A loop arginine stood out at this site on a feruloyl esterase from Tylenchina, touched by more residues of the starting nanobody than any of its neighbours. All structures and outcomes here were predicted by a model, and none was measured.

Target: MTSRNLQLIKNSALPYIISIPSGSVPSDSGWPILCFLHGYDEAAPCPIQEGVSRHGPLNPHNPRRILDEFVVFAPQLDVAGDCWFQHADTVKEITKSIQKEHHGDPSRTYLTGFSYGGNGVFDLLADSPENWAAGWAVDPTRVPRQNIDCPLWISIGSAARRLTASFIQHLWVKPLDEEGWLETSTTWMRARTM

Starting nanobody: QVQLQESGGGLVQAGGSLRLSCAASGSNFRIIWMGWYRQAPGKEREQVAGIYSNGKIYYADSVKGRFTISRDNDTVYLQMNSLKPEDTAVYYCAADIIDLDGPRIEPTYWGQGTQVTVSS

Predicted complex (target, then binder):
Amino acid sequence: MTSRNLQLIKNSALPYIISIPSGSVPSDSGWPILCFLHGYDEAAPCPIQEGVSRHGPLNPHNPRRILDEFVVFAPQLDVAGDCWFQHADTVKEITKSIQKEHHGDPSRTYLTGFSYGGNGVFDLLADSPENWAAGWAVDPTRVPRQNIDCPLWISIGSAARRLTASFIQHLWVKPLDEEGWLETSTTWMRARTM
Amino acid sequence: QVQLQESGGGLVQAGGSLRLSCAASGSNFRIIWMGWYRQAPGKEREQVAGIYSNGKIYYADSVKGRFTISRDNDTVYLQMNSLKPEDTAVYYCAADIIDLDGPRIEPTYWGQGTQVTVSS
């Protein structure tokens, strides 16, 4: 952790870590919000601070700019699995609380996730499209189960993962450029190698 | 290994009905989600309907009120009523399955597809 303004919130249906920027609220519309969904190994009983910081914007090895510019929160699942779809209402309720209590901007509320959390990005964008301005799925393990009507970026890890992940041919995406970024005709999606 | 088998496609006149079936078979698995996709010639594959293990159901806007998805154990059904020429496509069954003996990565399983043709 490169920041000390992280807080653990336990009085919601899922516990979550929240990072609030230390500066002045950027506009009358408030802070942009970024929700991070963790992967399989990061569910309880993994310590929440450790689990939600292994990947994504709370990882101390990632650039700190996101934490200076976004309210970032990361809920933790109580049971490991590809099951973020069961918690769509809870995650939405947390975004509403942040918008009210921390001057979060409803029009700039974003979703990201890693591995099974990337699958969760698909599921939650589809469940509550009005809640999310865009999403970014990192290393998802499957295709979306529903059509997604808001902007969606997809990152696929190493070239070896791309060669072995048979679901990639079933993603409804087109390359955005020569480096393997992809975009769909129904939503804007992007996949890239790392 | 889990396999999906679709059936029930065919040729039907506009306004008619068809019922698609998709049965999952194999050993020691649990189904998280099953659904139907379709792909018309020259178009991208789109989701039609899906049903989660907790009973939550999704329909594409283009089929709401005309199509009904249901599940009985490891078989999913798609009742298609008031069919239109625009519904002509290859329909694919898909399932997200936990292989209880397998790796944590859970691929989506796909059927081979069944042709639905709606004549005007």

Numbering runs sequentially along each chain, not by an antibody scheme. The arginine, the target's Arg145, lay against the binder's Trp33, Gln47, Tyr52 and Asp96, the last forming a salt bridge. The binder's CDR3 also reached the target's Tyr40, Asp41 and Tyr116, while framework Trp110 rested on the target's Val143 and His170. Each mutant was made from the current lead, initially this nanobody, and compared with it.

## Mutant 1: Tyr52→Glu

Tyr52→Glu, in CDR2, counted as a predicted loss for binding. The tyrosine had packed against the target's Phe85 and Arg145 and hydrogen-bonded to Gln146. With glutamate, the model could not place the binder reliably, suggesting that a negative charge was no substitute for the ring, even beside an arginine.

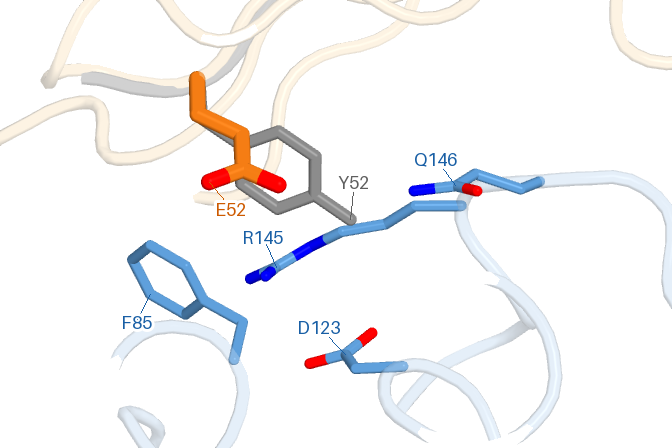
Tyr52→Glu overlaid on the earlier pose, with the old side chain gray, the new one orange, and target Phe85, Asp123, Arg145 and Gln146 blue. Only one of the repeated predictions is pictured each time, with dashes for its possible hydrogen bonds; the description keeps to bonds found in a majority of the models.

## Mutant 2: Tyr52→Glu/Tyr58→His/Arg104→Pro

With Tyr52→Glu/Tyr58→His/Arg104→Pro applied, binding was expected to weaken. Besides Tyr52, this replaced Tyr58, which lay on the target's Gln146, and CDR3's Arg104, which packed on its Tyr40 and paired with Asp41. No dependable pose emerged. Tyr52→Glu had done that alone, so the other changes could not be judged.

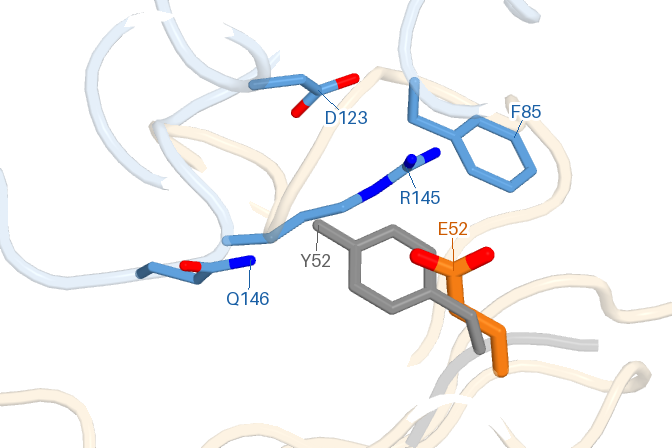
Tyr52→Glu overlaid on the earlier pose, near target Phe85, Asp123, Arg145 and Gln146.

## Mutant 3: Pro107→Glu

According to the model, Pro107→Glu likely enhanced binding. Neither residue at this CDR3 position held a steady contact, but neighbouring Glu106 gained a salt bridge to the target's Arg145 and packed against its Asp82. Removing the rigid proline may have let the loop bring Glu106 into reach. This became the current lead.

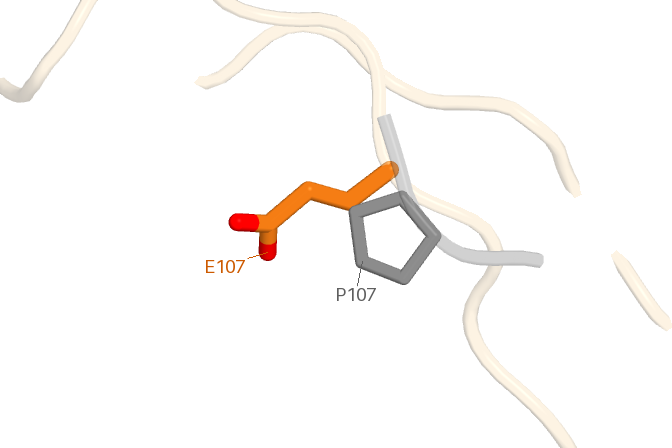
Pro107→Glu, with no target residue close enough to draw.

## Mutant 4: Tyr58→Asn

Tyr58→Asn, in CDR2, came out a predicted winner and was carried forward. In the current lead, the tyrosine had packed on the target's Gln146 and hydrogen-bonded to Asn147, including its backbone. The smaller asparagine kept only the packing, so the contacts did not explain the gain.

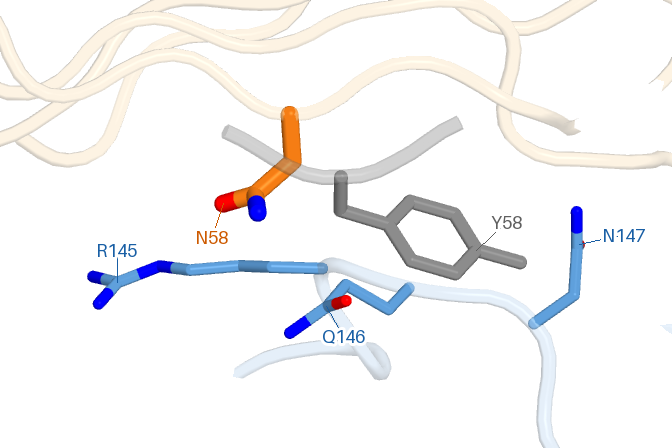
Tyr58→Asn beside target Arg145, Gln146 and Asn147.

## Mutant 5: Lys56→Leu/Asp96→Gln/Glu106→Asn

Under Lys56→Leu/Asp96→Gln/Glu106→Asn, predicted binding weakened sharply, and the binder's position became uncertain. CDR2's Lys56 had only grazed the target's Phe85, but CDR3's Asp96 and Glu106 had both formed salt bridges with its Arg145. Neutral amides can hydrogen-bond but cannot balance that charge, a plausible cause, though no single change could be blamed.

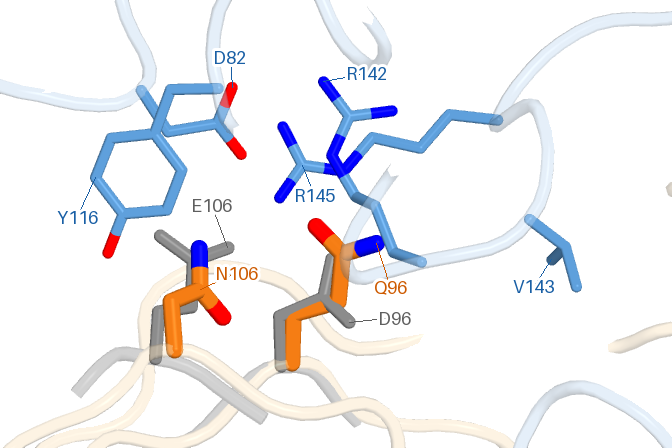
Glu106→Asn and Asp96→Gln overlaid on the earlier pose, near target Asp82, Tyr116, Arg142 and Arg145.

## Mutant 6: Glu106→Leu

The model indicated that Glu106→Leu likely cut binding severely, and it offered no trustworthy pose. Glu106 had paired with the target's Arg145 and hydrogen-bonded to Tyr116 through its own backbone, while sitting close to the like-charged Asp82. Leucine removed both the repulsion and the salt bridge, and the bridge apparently mattered much more.

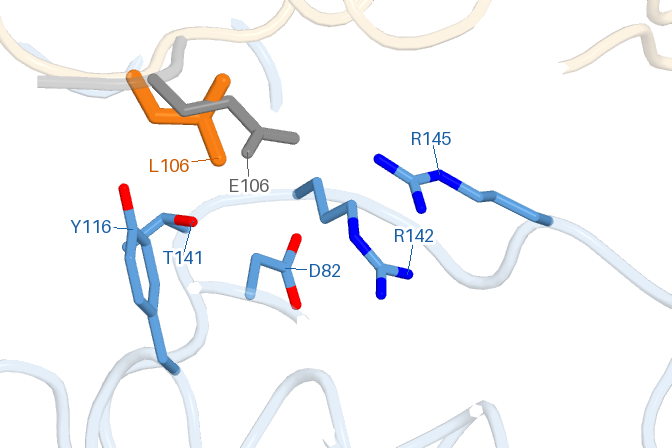
Glu106→Leu overlaid on the earlier pose, among target Asp82, Tyr116, Thr141, Arg142 and Arg145.

## Mutant 7: Thr108→Asn

Thr108→Asn, in CDR3, rated as a predicted gain. Threonine had only brushed the target's Arg142 and Ser166, whereas asparagine packed on Arg142 and Phe167 and hydrogen-bonded to the backbone of Val143. A small polar group meeting exposed backbone probably helped anchor the loop. The mutant took over as the current lead.

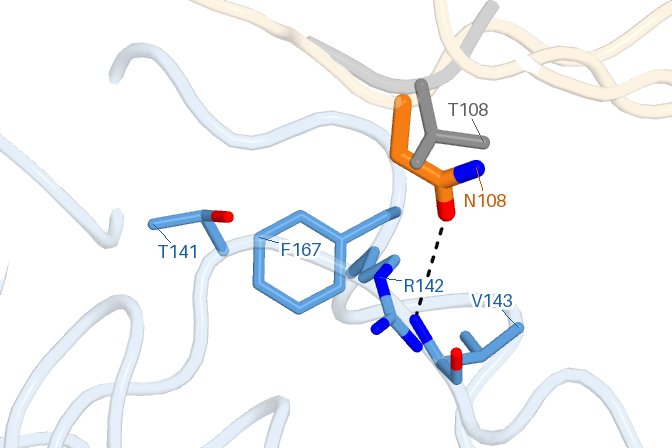
Thr108→Asn beside target Thr141, Arg142, Val143 and Phe167.

## Mutant 8: Gly102→Asp/Ile105→Thr/Asn108→Thr

Once Gly102→Asp/Ile105→Thr/Asn108→Thr was applied, binding was expected to strengthen, and all three CDR3 changes were kept. Position 102 had no steady contact before or after, and 105 still just skimmed the target's Tyr116. The restored Thr108 now held the hydrogen bond to the target's Val143 backbone and packed on Arg142 and Val143, so that bond did not require asparagine.

Elsewhere, the binder's Arg45 gained packing on the target's Trp172, Asp96 on its Arg142, and Asn58 bonded to its Arg145 backbone. The interface seemed to have settled more closely, but no one change could take the credit.

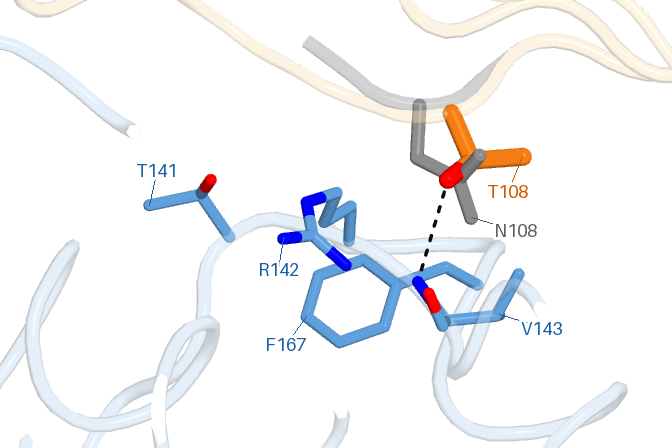
Asn108→Thr beside target Thr141, Arg142, Val143 and Phe167.

## Mutant 9: Asn54→Asp

By the model's account, Asn54→Asp likely left binding about the same. Neither side chain at this CDR2 position engaged the target steadily. The binder's Glu44 gained a salt bridge to the target's Arg192, while Tyr52 lost its packing on the target's Phe85, perhaps an even trade. The change was not kept.

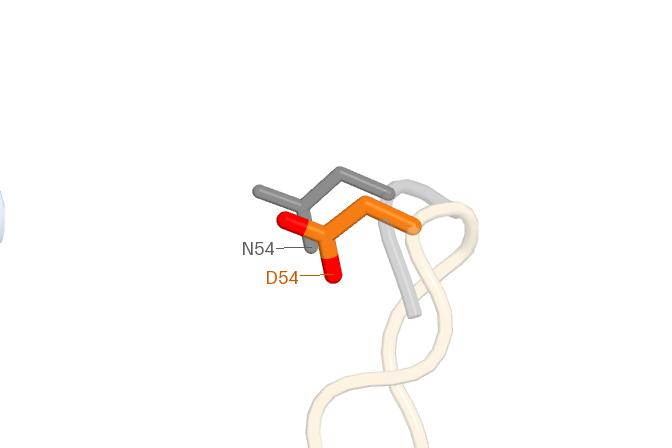
Asn54→Asp, with no target residue near enough to show.

## Mutant 10: Trp33→Gln/Lys56→Trp/Glu106→Ser

Trp33→Gln/Lys56→Trp/Glu106→Ser was a heavy predicted loser, with no reliable placement. CDR1's Trp33 had lain against the target's Arg145, and Lys56 had been marginal. Glu106 by now bridged both Arg142 and Arg145 of the target, which a short, neutral serine could not do. That fitted the earlier leucine result, though the other changes may have contributed.

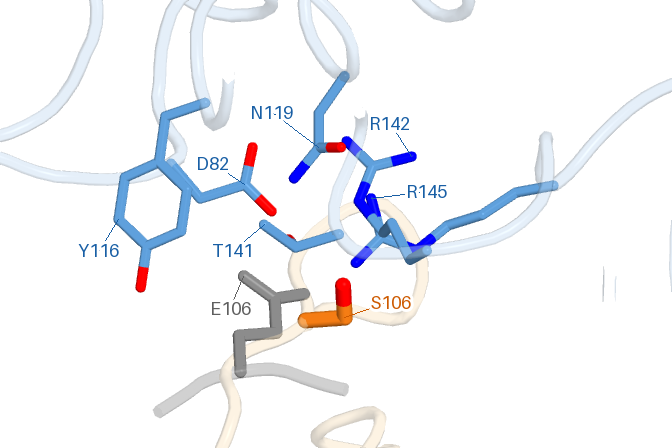
Glu106→Ser among target Asp82, Tyr116, Thr141, Arg142 and Arg145.

## Mutant 11: Arg104→Phe

With Arg104→Phe in place, binding was predicted to weaken greatly. Phenylalanine still packed on the target's Tyr40 and added a backbone hydrogen bond to Tyr116, but the salt bridge to Asp41 was gone. The binder's Pro103, Asp96 and Asn58 also lost contacts. Packing alone seemed insufficient beside the target's acid.

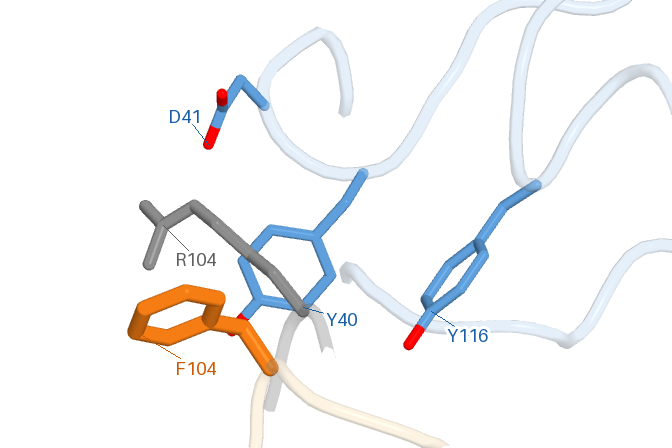
Arg104→Phe beside target Tyr40, Asp41 and Tyr116.

## Mutant 12: Thr108→Phe

In the model, Thr108→Phe likely diminished binding drastically, leaving the pose unresolved. Threonine had fitted against the target's Arg142 and Val143 and bonded to the latter's backbone. A phenyl ring cannot make that bond and was probably too bulky for a spot that had accepted threonine and asparagine.

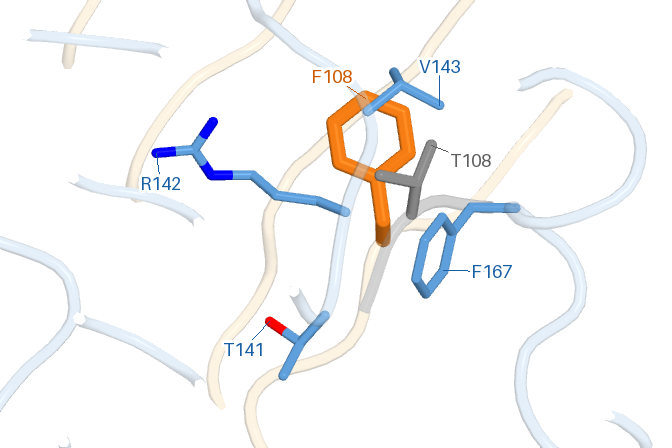
Thr108→Phe near target Thr141, Arg142, Val143 and Phe167.

## Mutant 13: Pro103→Arg

Pro103→Arg, in CDR3, ranked as a predicted loss. Proline had packed on the target's Tyr40, with its backbone hydrogen-bonded to Tyr116, whereas arginine found no steady partner. The binder's Asp96 and Glu106 also lost hold of the target's Arg142, and Glu106 its bond to Thr141, suggesting that proline helped shape the loop.

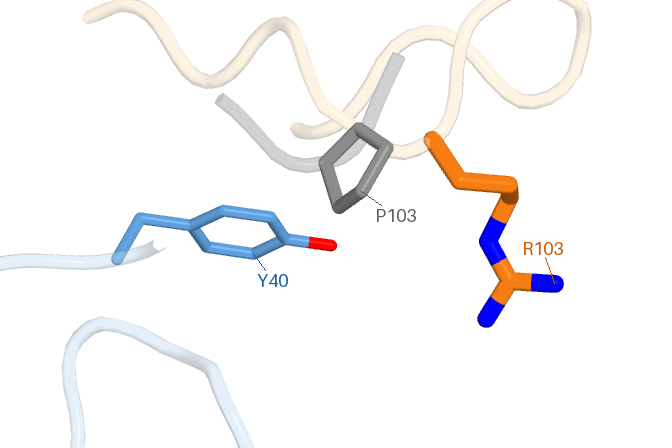
Pro103→Arg near target Tyr40.

## Mutant 14: Tyr52→Glu

When Tyr52→Glu was applied to this later lead, expected binding fell steeply, again without a credible pose. The tyrosine no longer hydrogen-bonded to the target's Gln146 but still packed on Phe85 and Arg145. Its value therefore probably lay in the ring, whose flat face suits an arginine.

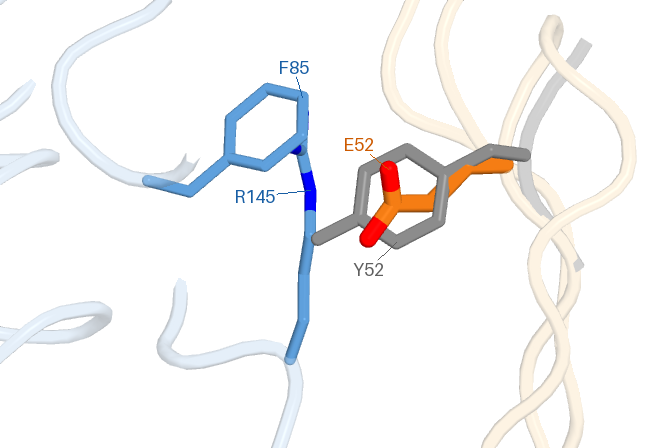
Tyr52→Glu overlaid on the earlier pose, near target Phe85 and Arg145.

## Mutant 15: Asp96→Pro

Going by the model, Asp96→Pro likely reduced binding a great deal. Proline still touched the target's Arg145 but lost the salt bridge and the packing on Arg142. The binder shifted, gaining packing through Ile32 and Trp33 while framework Tyr37, Arg45 and Gln47 lost hydrogen bonds to the target's Pro144, His170 and Arg145. The missing charge, proline's backbone constraint or both could have been responsible.

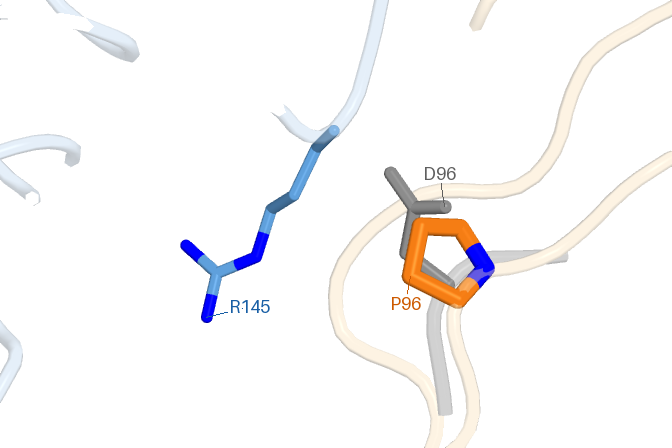
Asp96→Pro near target Arg145, with the old binder overlaid on the new pose.

## Mutant 16: Ile32→Trp

Ile32→Trp, in CDR1, went down as a predicted loser. Isoleucine had made only glancing contact with the target's Arg145, and tryptophan packed on its Cys83 instead. The added contact brought no benefit, and the reason for the decline was unclear.

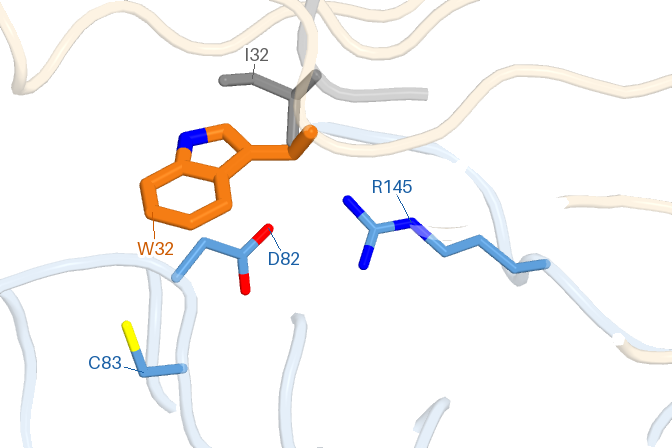
Ile32→Trp near target Asp82, Cys83 and Arg145.

## Mutant 17: Pro103→Ile

With Pro103→Ile, binding was expected to weaken. Like arginine, isoleucine lost proline's contacts with the target's Tyr40 and Tyr116. The binder's Arg104 picked up a backbone bond to Tyr116, but Arg45, Asp96 and Glu106 each lost a contact. Since a charged and a hydrophobic replacement both fell short, proline's shape was probably what counted.

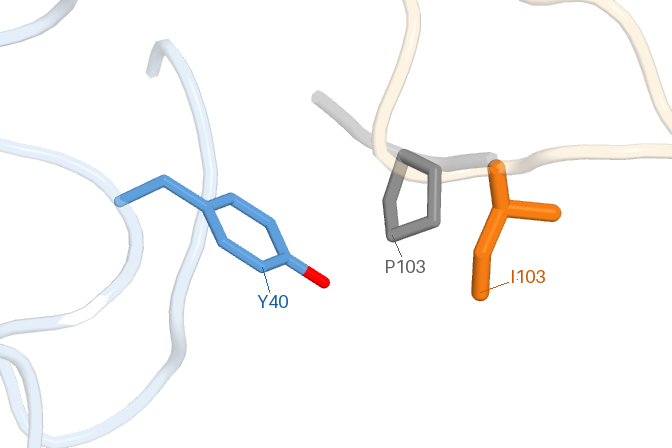
Pro103→Ile near target Tyr40.

## Mutant 18: Tyr52→Pro/Asp96→Ser/Thr108→Leu

The model suggested that Tyr52→Pro/Asp96→Ser/Thr108→Leu likely impaired binding badly, and it settled on no convincing pose. The mutant removed a ring and an acid from the target's Arg145, along with the hydroxyl beside its Val143 backbone. Each position had been sensitive alone, but their shares here could not be separated.

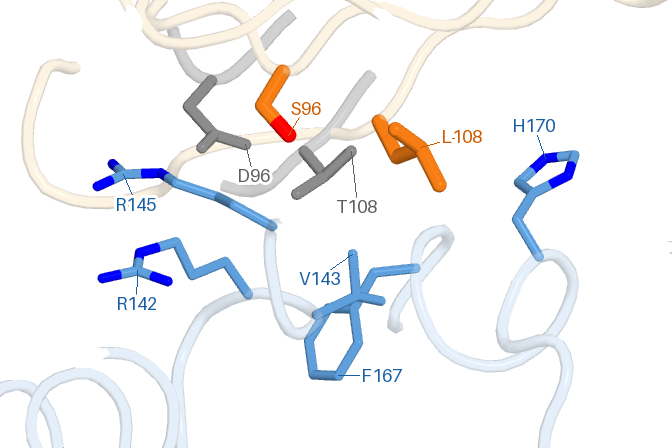
Thr108→Leu and Asp96→Ser near target Arg142, Val143, Arg145, Phe167 and His170.

## The final design

Mutant 8 was the best overall, with a confidently modelled interface and far better predicted binding than the start. It carried Tyr58→Asn/Gly102→Asp/Ile105→Thr/Pro107→Glu, with position 108 back at threonine.

Final nanobody: QVQLQESGGGLVQAGGSLRLSCAASGSNFRIIWMGWYRQAPGKEREQVAGIYSNGKINYADSVKGRFTISRDNDTVYLQMNSLKPEDTAVYYCAADIIDLDDPRTEETYWGQGTQVTVSS

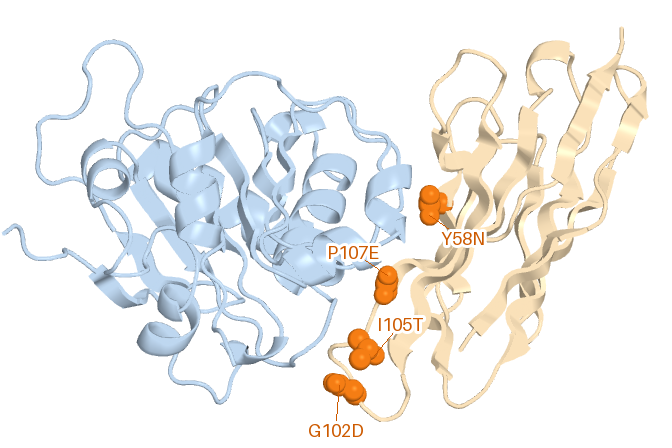
The final complex, with the target pale blue, the binder pale orange and side chains differing from the start as orange spheres.

## What the target wanted

The predictions favored surrounding the target's Arg145 with acids and aromatic rings: Asp96 and Glu106 for salt bridges, Tyr52 and Trp33 for packing, although Trp33 was never changed alone. Glu106 also paired with the target's Arg142 and appeared worth keeping despite its nearby Asp82.

Elsewhere in CDR3, they favored proline at 103 against the target's Tyr40, arginine at 104 for its Asp41, and a small polar residue at 108 for its Val143 backbone. Asparagine was preferred to tyrosine at 58, and glutamate to proline at 107, seemingly indirectly. Framework Tyr37, Gln39, Glu44, Arg45, Gln47 and Trp110 covered the target's Val143 to Asn147, His170 and Trp172, but went untested.

The predictions disfavored removing the charges at 96, 104 or 106, replacing Pro103, putting an acid at 52, and adding bulky rings at 32 or 108.